# Mutating a minibinder against a DUF5018-related protein

The target is a DUF5018-related domain-containing protein from Bacteroidota.

Target sequence: MKKITYILWMSWIVMGTSSCLKAGLDEDLPKFRDALMSDVFMEYVYETAGTGASPVVKAVSMNLSGKAFKKREDTGAAVDSAVFTVSVPGASGTFTAEERAKVTTANLSFMCNISTAATMEPVDGAPRPGVPGDFSQPRKYRITAADGSSREWVVRIASFIK

Starting binder: QRPPGWKPYEFEFRRPGESRPYRYLAEIGEDDEVEAEPEDPDDPEAREALPEARSWIRAYAAR

Predicted structure:
């Protein structure tokens, strides 16, 4: 059985904590309880044509706007949400007009910033973070805080502009 | 020397939210195994980003 490593990037900034304990005291270290999504990114990943032996894989970052991160407590919804508009940048360089024409909501990769020390996993067949996949429908992720608590987040593209 | 069944790739990787790309010479095996190194071995920023790049490359291999 193989484990697929997710692309998770987190700020490992432990600000204002003193991690140097020299006394023989057995203290419970604080565990982070937050399981929040704080920023989102999408990209289109493609291979550059024309080289003989080795393809060159590149990504084009999508322009995301109108980002709204809403906790279920604030909306009354069943889950938290991250909702945004995706705009495809203009063709340039190896991202030709022909390549750009292939971009849809069904072939984008998703990454996000989550709370310090939290982890994230897809739910109900959502694309793994960093893996190109289908976002033409809302996708659910479970974010688990360091203390073991979790929150479900729905990622939704409100508008797709090409 | 390359293990049998591995395919060579070049990857242009950007850290999320950043504009500076780094290039990596990579080989991808069948079990999502990735061997990667910076194209420029003397670029300390590319070396620093290598763990993130390997994860990104592995995600591409899993598509």
């Amino acid at each position: 059985m193989k484990k697929i490593t997710y692309i998770l990037w987190m700020s490992w900034i432990v600000m204002g904590t003193s991690s140097c304990l020299k006394a023989g005291l057995d203290e419970d270290l604080p565990k982070f309880r937050d399981a929040l999504m704080s920023d989102v990114f999408m990209e289109y990943v493609y291979e550059t044509a024309g080289t003989g032996a080795s393809p060159v894989v590149k990504a084009v970052s999508m322009n995301l706007s109108g980002k709204a991160f809403k906790k279920r407590e604030d909306t009354g919804a069943a889950v938290d949400s991250a909702v945004f508009t995706v705009s495809v940048p203009g063709a340039s360089g190896t991202f030709t007009a022909e390549e750009r024409a292939k971009v849809t909501t069904a072939n984008l990769s998703f990454m996000c910033n989550i709370s310090t020390a939290a982890t994230m996993e897809p739910v109900d067949g959502a694309p793994r973070p960093g893996v190109p996949g289908d976002f033409s429908q809302p996708r659910k992720y479970r974010i688990t805080a360091a203390d073991g608590s979790s929150r479900e987040w729905v990622v939704r593209i409100a508008s797709f502009i090409k | 020397q390359r293990p049998p069944g591995w395919k060579p790739y070049e990857f242009e990787f950007r850290r999320p939210g950043e504009s500076r790309p780094y290039r990596y010479l990579a080989e991808i095996g069948e079990d999502d195994e990735v061997e990667a190194e910076p194209e420029d071995p003397d670029d300390p920023e590319a070396r620093e980003a290598l763990p993130e790049a390997r994860s990104w490359i592995r995600a591409y291999a899993a598509r």

All structures and effects described here come from computation, not from experiment.

## Step 1: E10I, R14Y, S55A

Binder E10, in the first strand, makes backbone hydrogen bonds with target P55 and V57 and packs against V56. R14 grazes target A59, and S55 has no lasting contact. If these mutations are introduced, the predicted verdict for binding is impairment.

I10 keeps the backbone pairing, but the binder shifts and its W56 loses a hydrogen bond to target E43. The shift may outweigh new packing on target S54. The starting design remains the incumbent, the best so far.

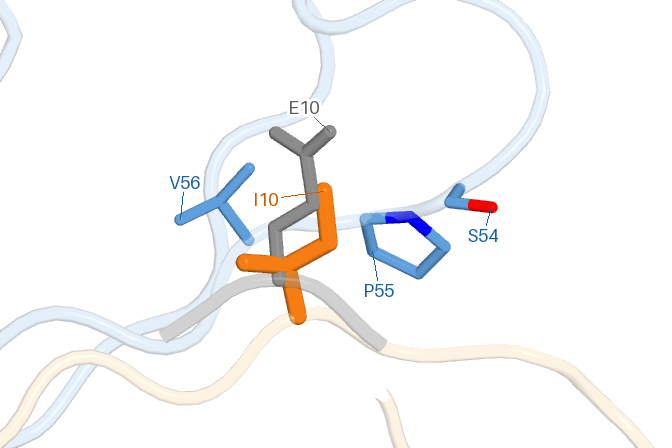
E10I near target S54, P55 and V56, with the old side chain gray, the new one orange and target residues blue. The close-ups each come from a single predicted structure, whose polar contacts are dashed; the description keeps to bonds found in a majority of the models.

## Step 2: R23Q

R23, in the binder's second strand, lies near the like charge of target K58. Engineered into the incumbent, R23Q roughly preserves predicted binding.

Q23 makes no stable contact, and binder W56 loses its hydrogen bond. Any relief of repulsion seems small or offset, and R23 stays.

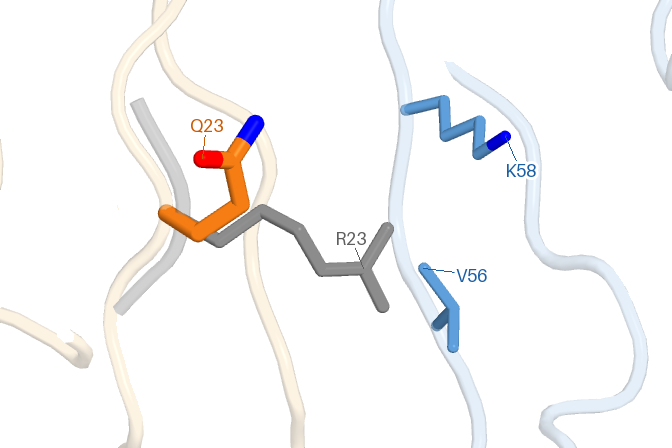
R23Q beside target V56 and K58.

## Step 3: Y9V, S55A, A59R

Binder Y9, on the first strand, rests against target P55 and V57. In the binder helix, A59 meets target G130 and V131, while S55 is free. These mutations, placed in the incumbent, shift predicted binding very unfavorably.

No reliable complex emerges. Shrinking position 9 or enlarging position 59 could be responsible; all are discarded.

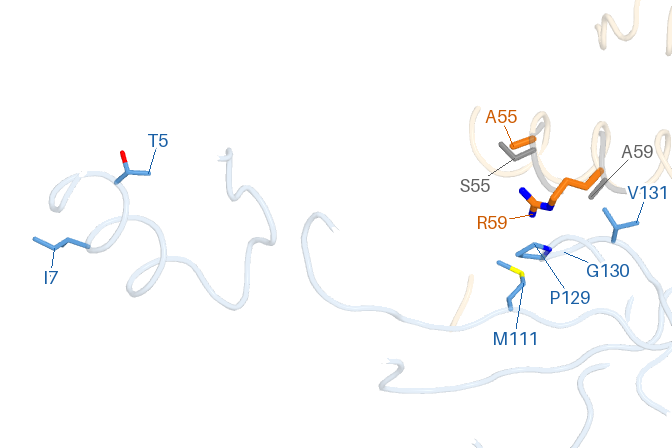
A59R and S55A with target residues including M111, G130 and V131.

## Step 4: E10M, P16N, A62E

Besides strand-pairing E10, this step alters binder P16, a loop residue against target F41 and M111, and A62, which brushes target V131. Compared with the incumbent, the variant shows a predicted loss of affinity.

M10 retains the pairing and E62 forms a salt bridge with target R128, but N16 no longer reaches target M111. A new ion pair does not ensure a net gain, and the set is dropped.

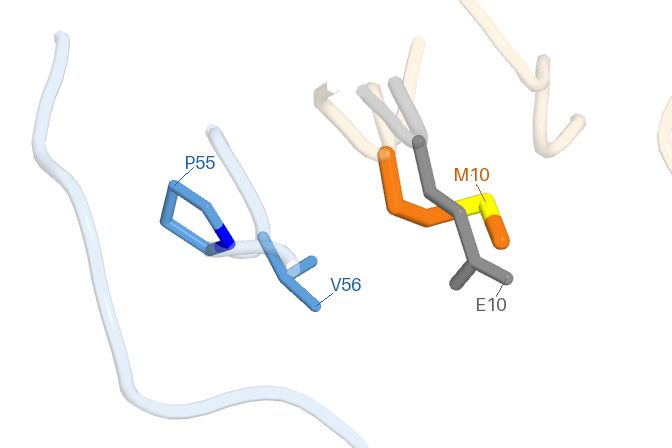
E10M beside target P55 and V56.

## Step 5: Y9H

Here the binder tyrosine covering target P55 and V57 changes alone. If Y9H is introduced, the predicted verdict is impairment.

H9 makes no lasting contact, and binder E10 loses its backbone bond to target P55. The larger tyrosine ring probably secures this end of the strand, so it stays.

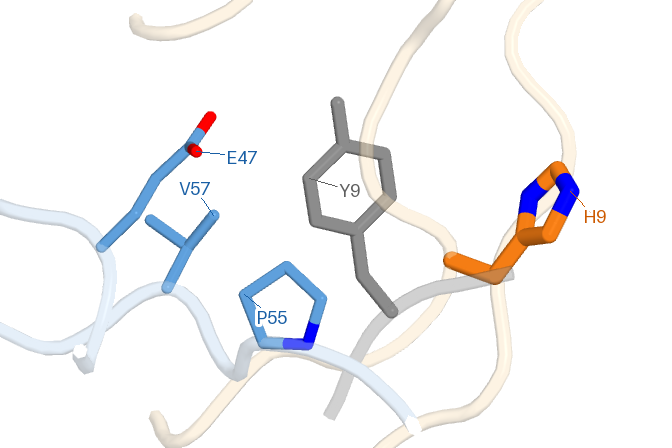
Y9H near target E47, P55 and V57.

## Step 6: P16V, W56A, R58H

Binder P16 lies against target F41 and M111. In the helix, W56 hydrogen-bonds to target E43 and packs on V45, while R58 skims target T5. Engineered into the incumbent, these mutations loosen predicted binding.

None of the replacements holds a contact, and the binder moves. Losing the indole, both a hydrogen-bond donor and a broad packing surface, is a plausible cause, though not isolated. The incumbent stands.

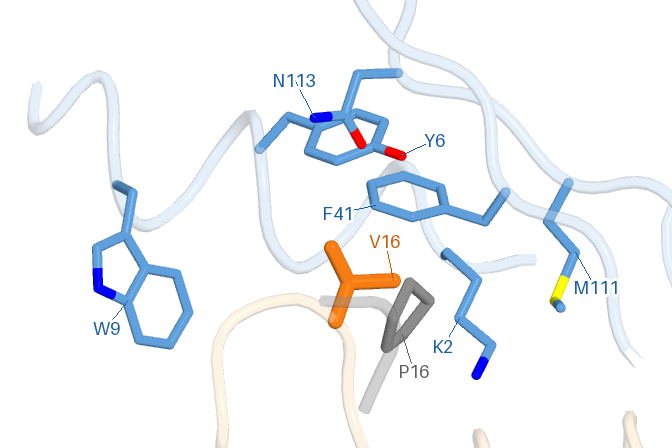
P16V with target residues including F41, M111 and N113.

## Step 7: P8R, E10R, S55A

Binder P8 lightly touches target S54 and P55, E10 pairs with the target strand, and S55 is free. Placed in the incumbent, the mutations shift predicted binding unfavorably.

R8 loses contact and A55 meets target W9. R10 bonds to the backbone of target S54 but gives up the backbone bond to P55. Altered strand pairing and a displaced binder may explain the loss, and nothing is kept.

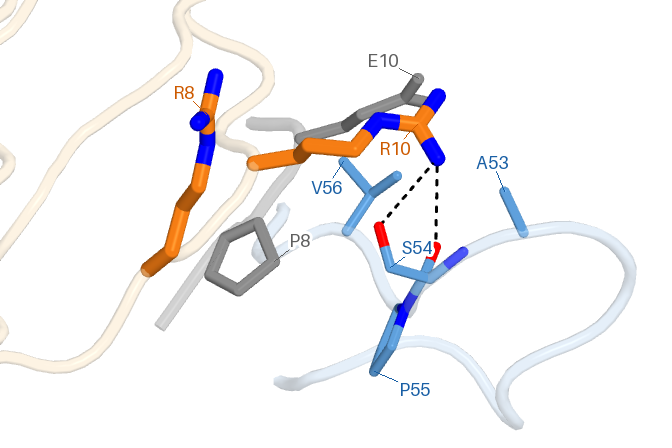
E10R and P8R near target A53, S54, P55 and V56.

## Step 8: F11L

F11, in the binder's first strand, packs against target V57. Compared with the incumbent, the binder carrying F11L shows a large predicted loss of affinity.

The complex cannot be modelled with confidence. Leucine is also hydrophobic, so the size and flat shape of the phenyl ring probably matter. F11 stays.

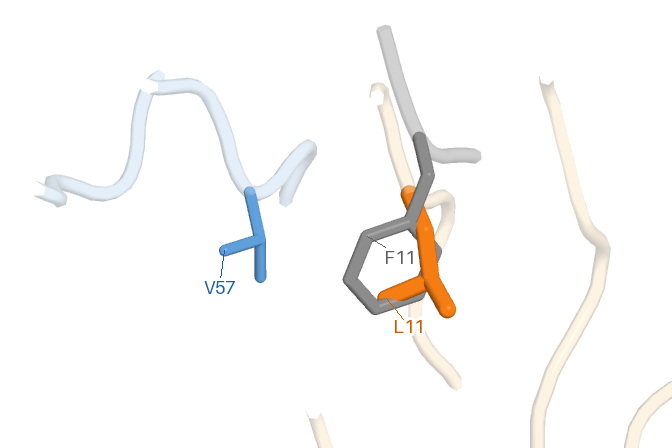
F11L beside target V57.

## Step 9: P8R, W56F, A59R

Binder P8 grazes target S54 and P55, W56 engages target E43 and V45, and A59 sits against target G130 and V131. If these mutations are introduced, the predicted verdict is impairment.

F56 packs on target V45 and A59 but has no donor for E43. R59 lies against target M111 and G130, and the binder shifts. Either helix change could contribute, and the incumbent holds.

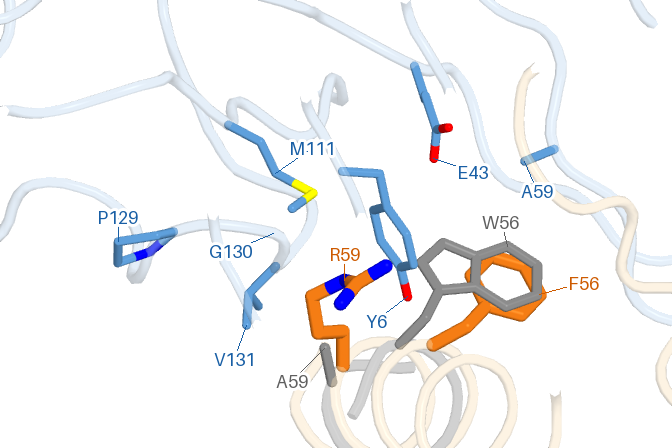
W56F and A59R with target residues including E43, M111, G130 and V131.

## Step 10: Y9K, R14Q, P16N

Binder Y9 covers target P55 and V57, R14 just reaches target A59, and P16 meets target F41 and M111. Engineered into the incumbent, these mutations greatly loosen predicted binding.

No dependable arrangement is found, and the set is discarded. Given step 5, losing the tyrosine is a likely contributor.

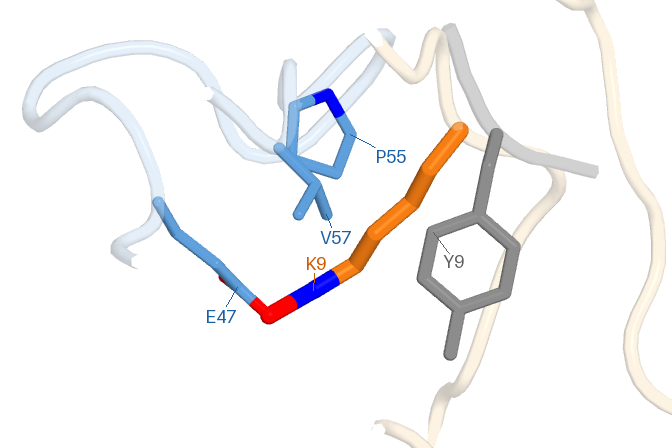
Y9K near target E47, P55 and V57.

## Step 11: A59N

The binder's helical A59 faces the target loop at G130 and V131. A59N, placed in the incumbent, shifts predicted binding favorably.

N59 keeps the same partners, while binder E12 gains a salt bridge with target K58 and binder W56 gains packing on target A59. A modestly larger side chain may seat the helix better. This variant becomes the incumbent.

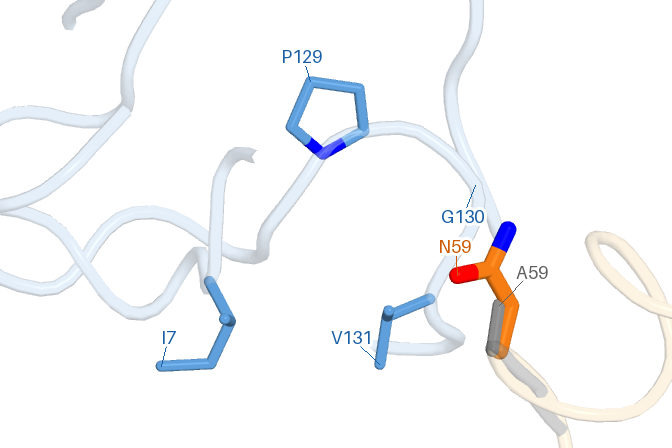
A59N beside target I7, P129, G130 and V131.

## Step 12: R63Y

The binder's terminal R63 forms a salt bridge with target E47 and packs against P132. Compared with the incumbent, the R63Y binder shows a predicted loss of affinity.

Y63 keeps the packing but cannot form the ion pair. The binder shifts, bringing its W6 against target E47 and P55 and breaking the backbone bond from its E10 to target P55. The positive charge appears to anchor this end, so R63 stays.

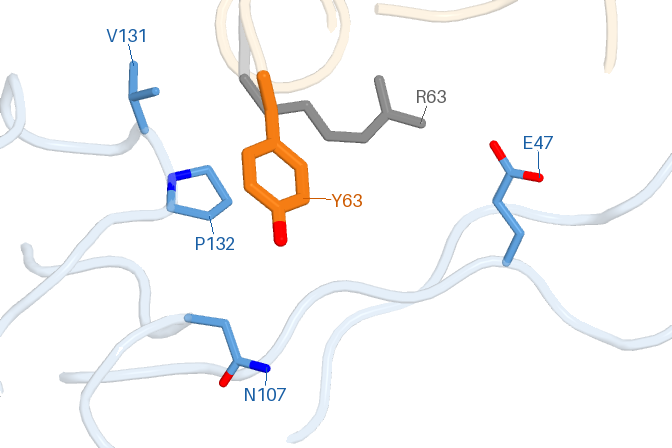
R63Y near target E47, N107, V131 and P132.

## Step 13: F11E, E12F, A62I

Binder F11 packs on target V57, E12 bonds to that residue's backbone and pairs with target K58, and A62 contacts target V131. If these mutations are introduced, the predicted verdict is severe impairment.

No credible complex results. The mutations put a charge where a ring met valine and remove the lysine's acidic partner; either could be costly. None is kept.

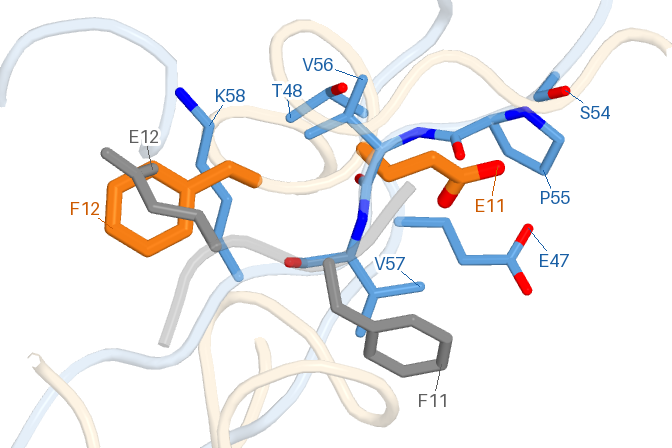
E12F and F11E, overlaid on the earlier design's pose, with target residues including V56, V57 and K58.

## Step 14: E12D, R54L, R58E

Binder E12 engages the backbone of target V57 and the side chain of K58. Helix residues R54 and R58 have no stable target contact. Engineered into the incumbent, these mutations tighten predicted binding.

D12 retains the glutamate's interactions, L54 and E58 stay clear of the target, and binder Y9 loses its packing on target V57. The contacts do not explain the gain or assign it to one mutation. All are carried forward.

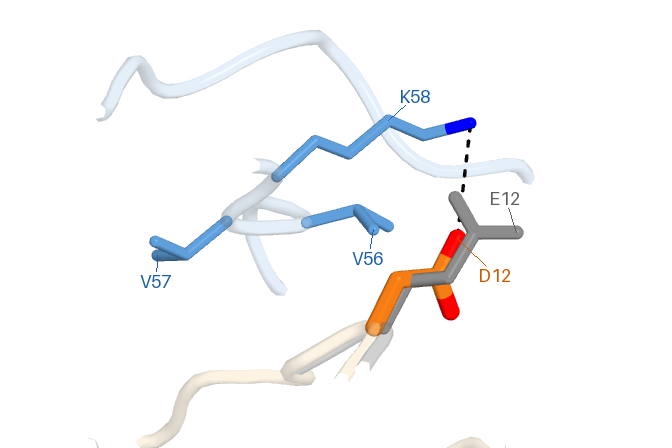
E12D beside target V56, V57 and K58.

## Step 15: N59W

Binder N59 rests against target G130 and V131. N59W, placed in the incumbent, shifts predicted binding very unfavorably.

W59 reaches target V45, V131 and P132, but binder Y60 loses V45 and binder W56 loses its bond to target E43, which now pairs with binder R14. The bulky ring probably crowds out its helix neighbors. N59 stays.

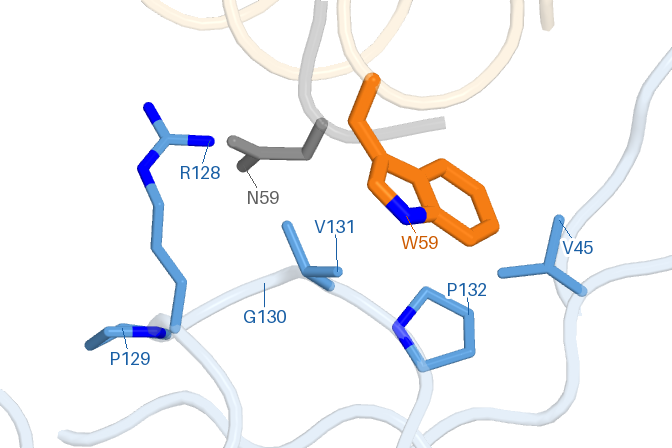
N59W among target residues including V45, G130, V131 and P132.

## Step 16: D32G, E39A, L50F

Binder D32 in the third strand, E39 in a loop and L50 in the helix all lack lasting target contacts. Compared with the incumbent, the variant shows a predicted gain in affinity.

The replacements also stay off the target, so contacts offer no explanation. An effect on the binder's own fold or charge is possible. This variant becomes the incumbent.

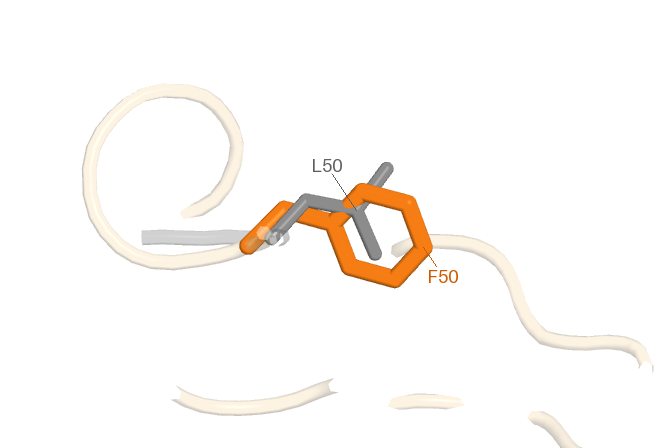
L50F, with no target residue close enough to be drawn.

## Step 17: R2P, G29S, E48D

Binder R2 in a loop, G29 in the second strand and E48 in the helix make no stable target contact. If these mutations are introduced, the predicted verdict is little change.

The new residues likewise remain outside the interface, which may explain the tolerance. They are not adopted.

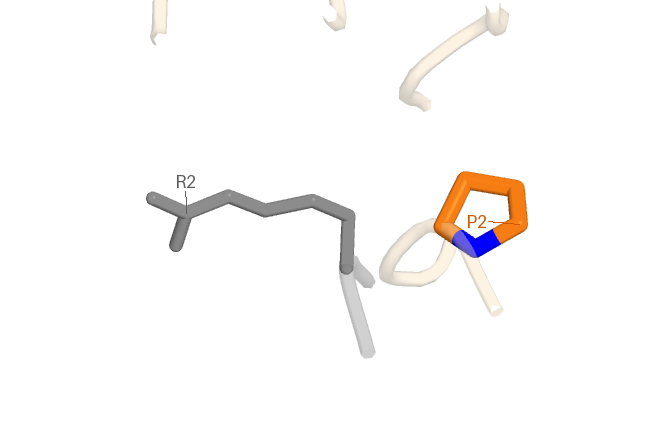
R2P, with no target residue near enough to be shown.

## Step 18: E10L, Y60W, A62R

Binder E10 pairs with the target strand. In the helix, Y60 packs on target V45, E47 and V57 and hydrogen-bonds to E47, while A62 grazes target R128 and V131. Engineered into the incumbent, these mutations loosen predicted binding.

L10 keeps the pairing, but target E47 loses both its bond to position 60 and its salt bridge with binder R63. R62 also approaches the like charge of target R128. These polar costs plausibly add up, and the incumbent stands.

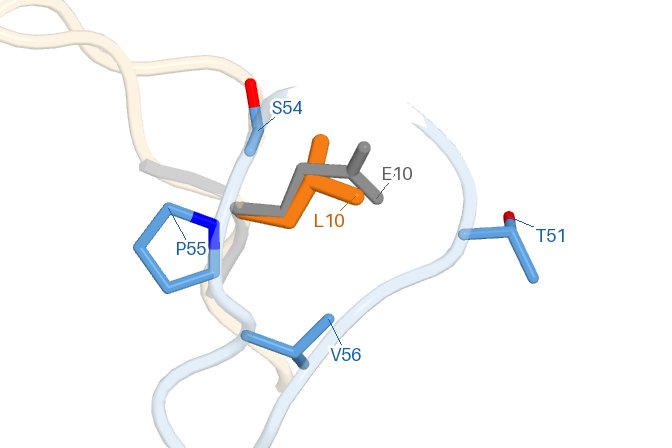
E10L near target T51, S54, P55 and V56.

## Step 19: F11W

Binder F11 still lies against target V57. F11W, placed in the incumbent, shifts predicted binding very unfavorably.

The binder cannot be placed reliably. Since smaller leucine also fares badly, this site probably demands a close fit to phenylalanine. F11 stays.

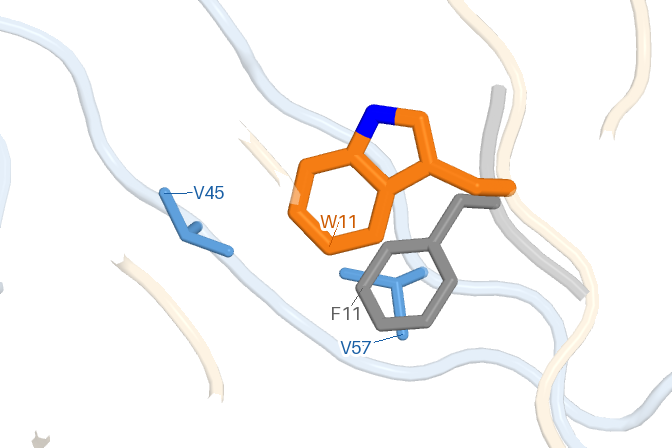
F11W beside target V45 and V57.

## What the predictions favor

The best design comes from step 16 and carries E12D, D32G, E39A, L50F, R54L, R58E and A59N. Its interface is modelled with confidence, and its predicted binding is far better than that of the starting design.

Final binder: QRPPGWKPYEFDFRRPGESRPYRYLAEIGEDGEVEAEPADPDDPEAREAFPEALSWIENYAAR

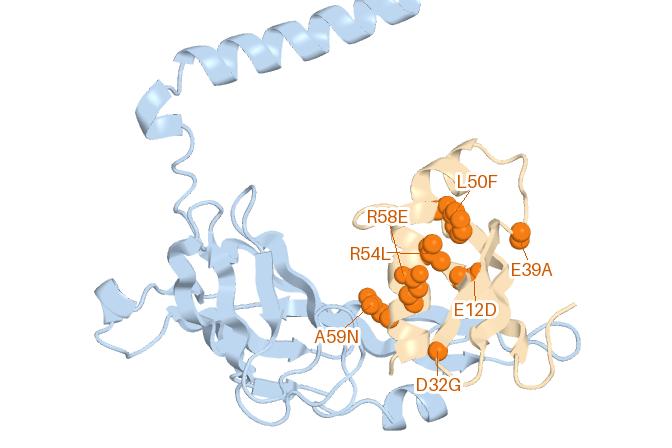
The final complex, with the target pale blue, the binder pale orange and side chains that differ from the start as orange spheres.

The predictions favor a binder strand whose positions 10 and 12 pair with the target backbone at P55 and V57. That strand does best with tyrosine at 9 against target P55, phenylalanine at 11 against target V57, and an acid at 12 for target K58. Every replacement of binder E10 fares worse, although none is tested alone.

On the helix side, the predictions favor binder W56 donating a hydrogen bond to target E43, and binder Y60 covering target V45 and V57 while joining binder R63 in holding target E47. Binder position 59 suits a modest side chain, asparagine being the best tried, against target G130 and V131.

The changes to avoid are resizing the rings at binder positions 9 and 11, adding great bulk at 59, and removing the polar partners of target E43 and E47, even in exchange for new contacts elsewhere.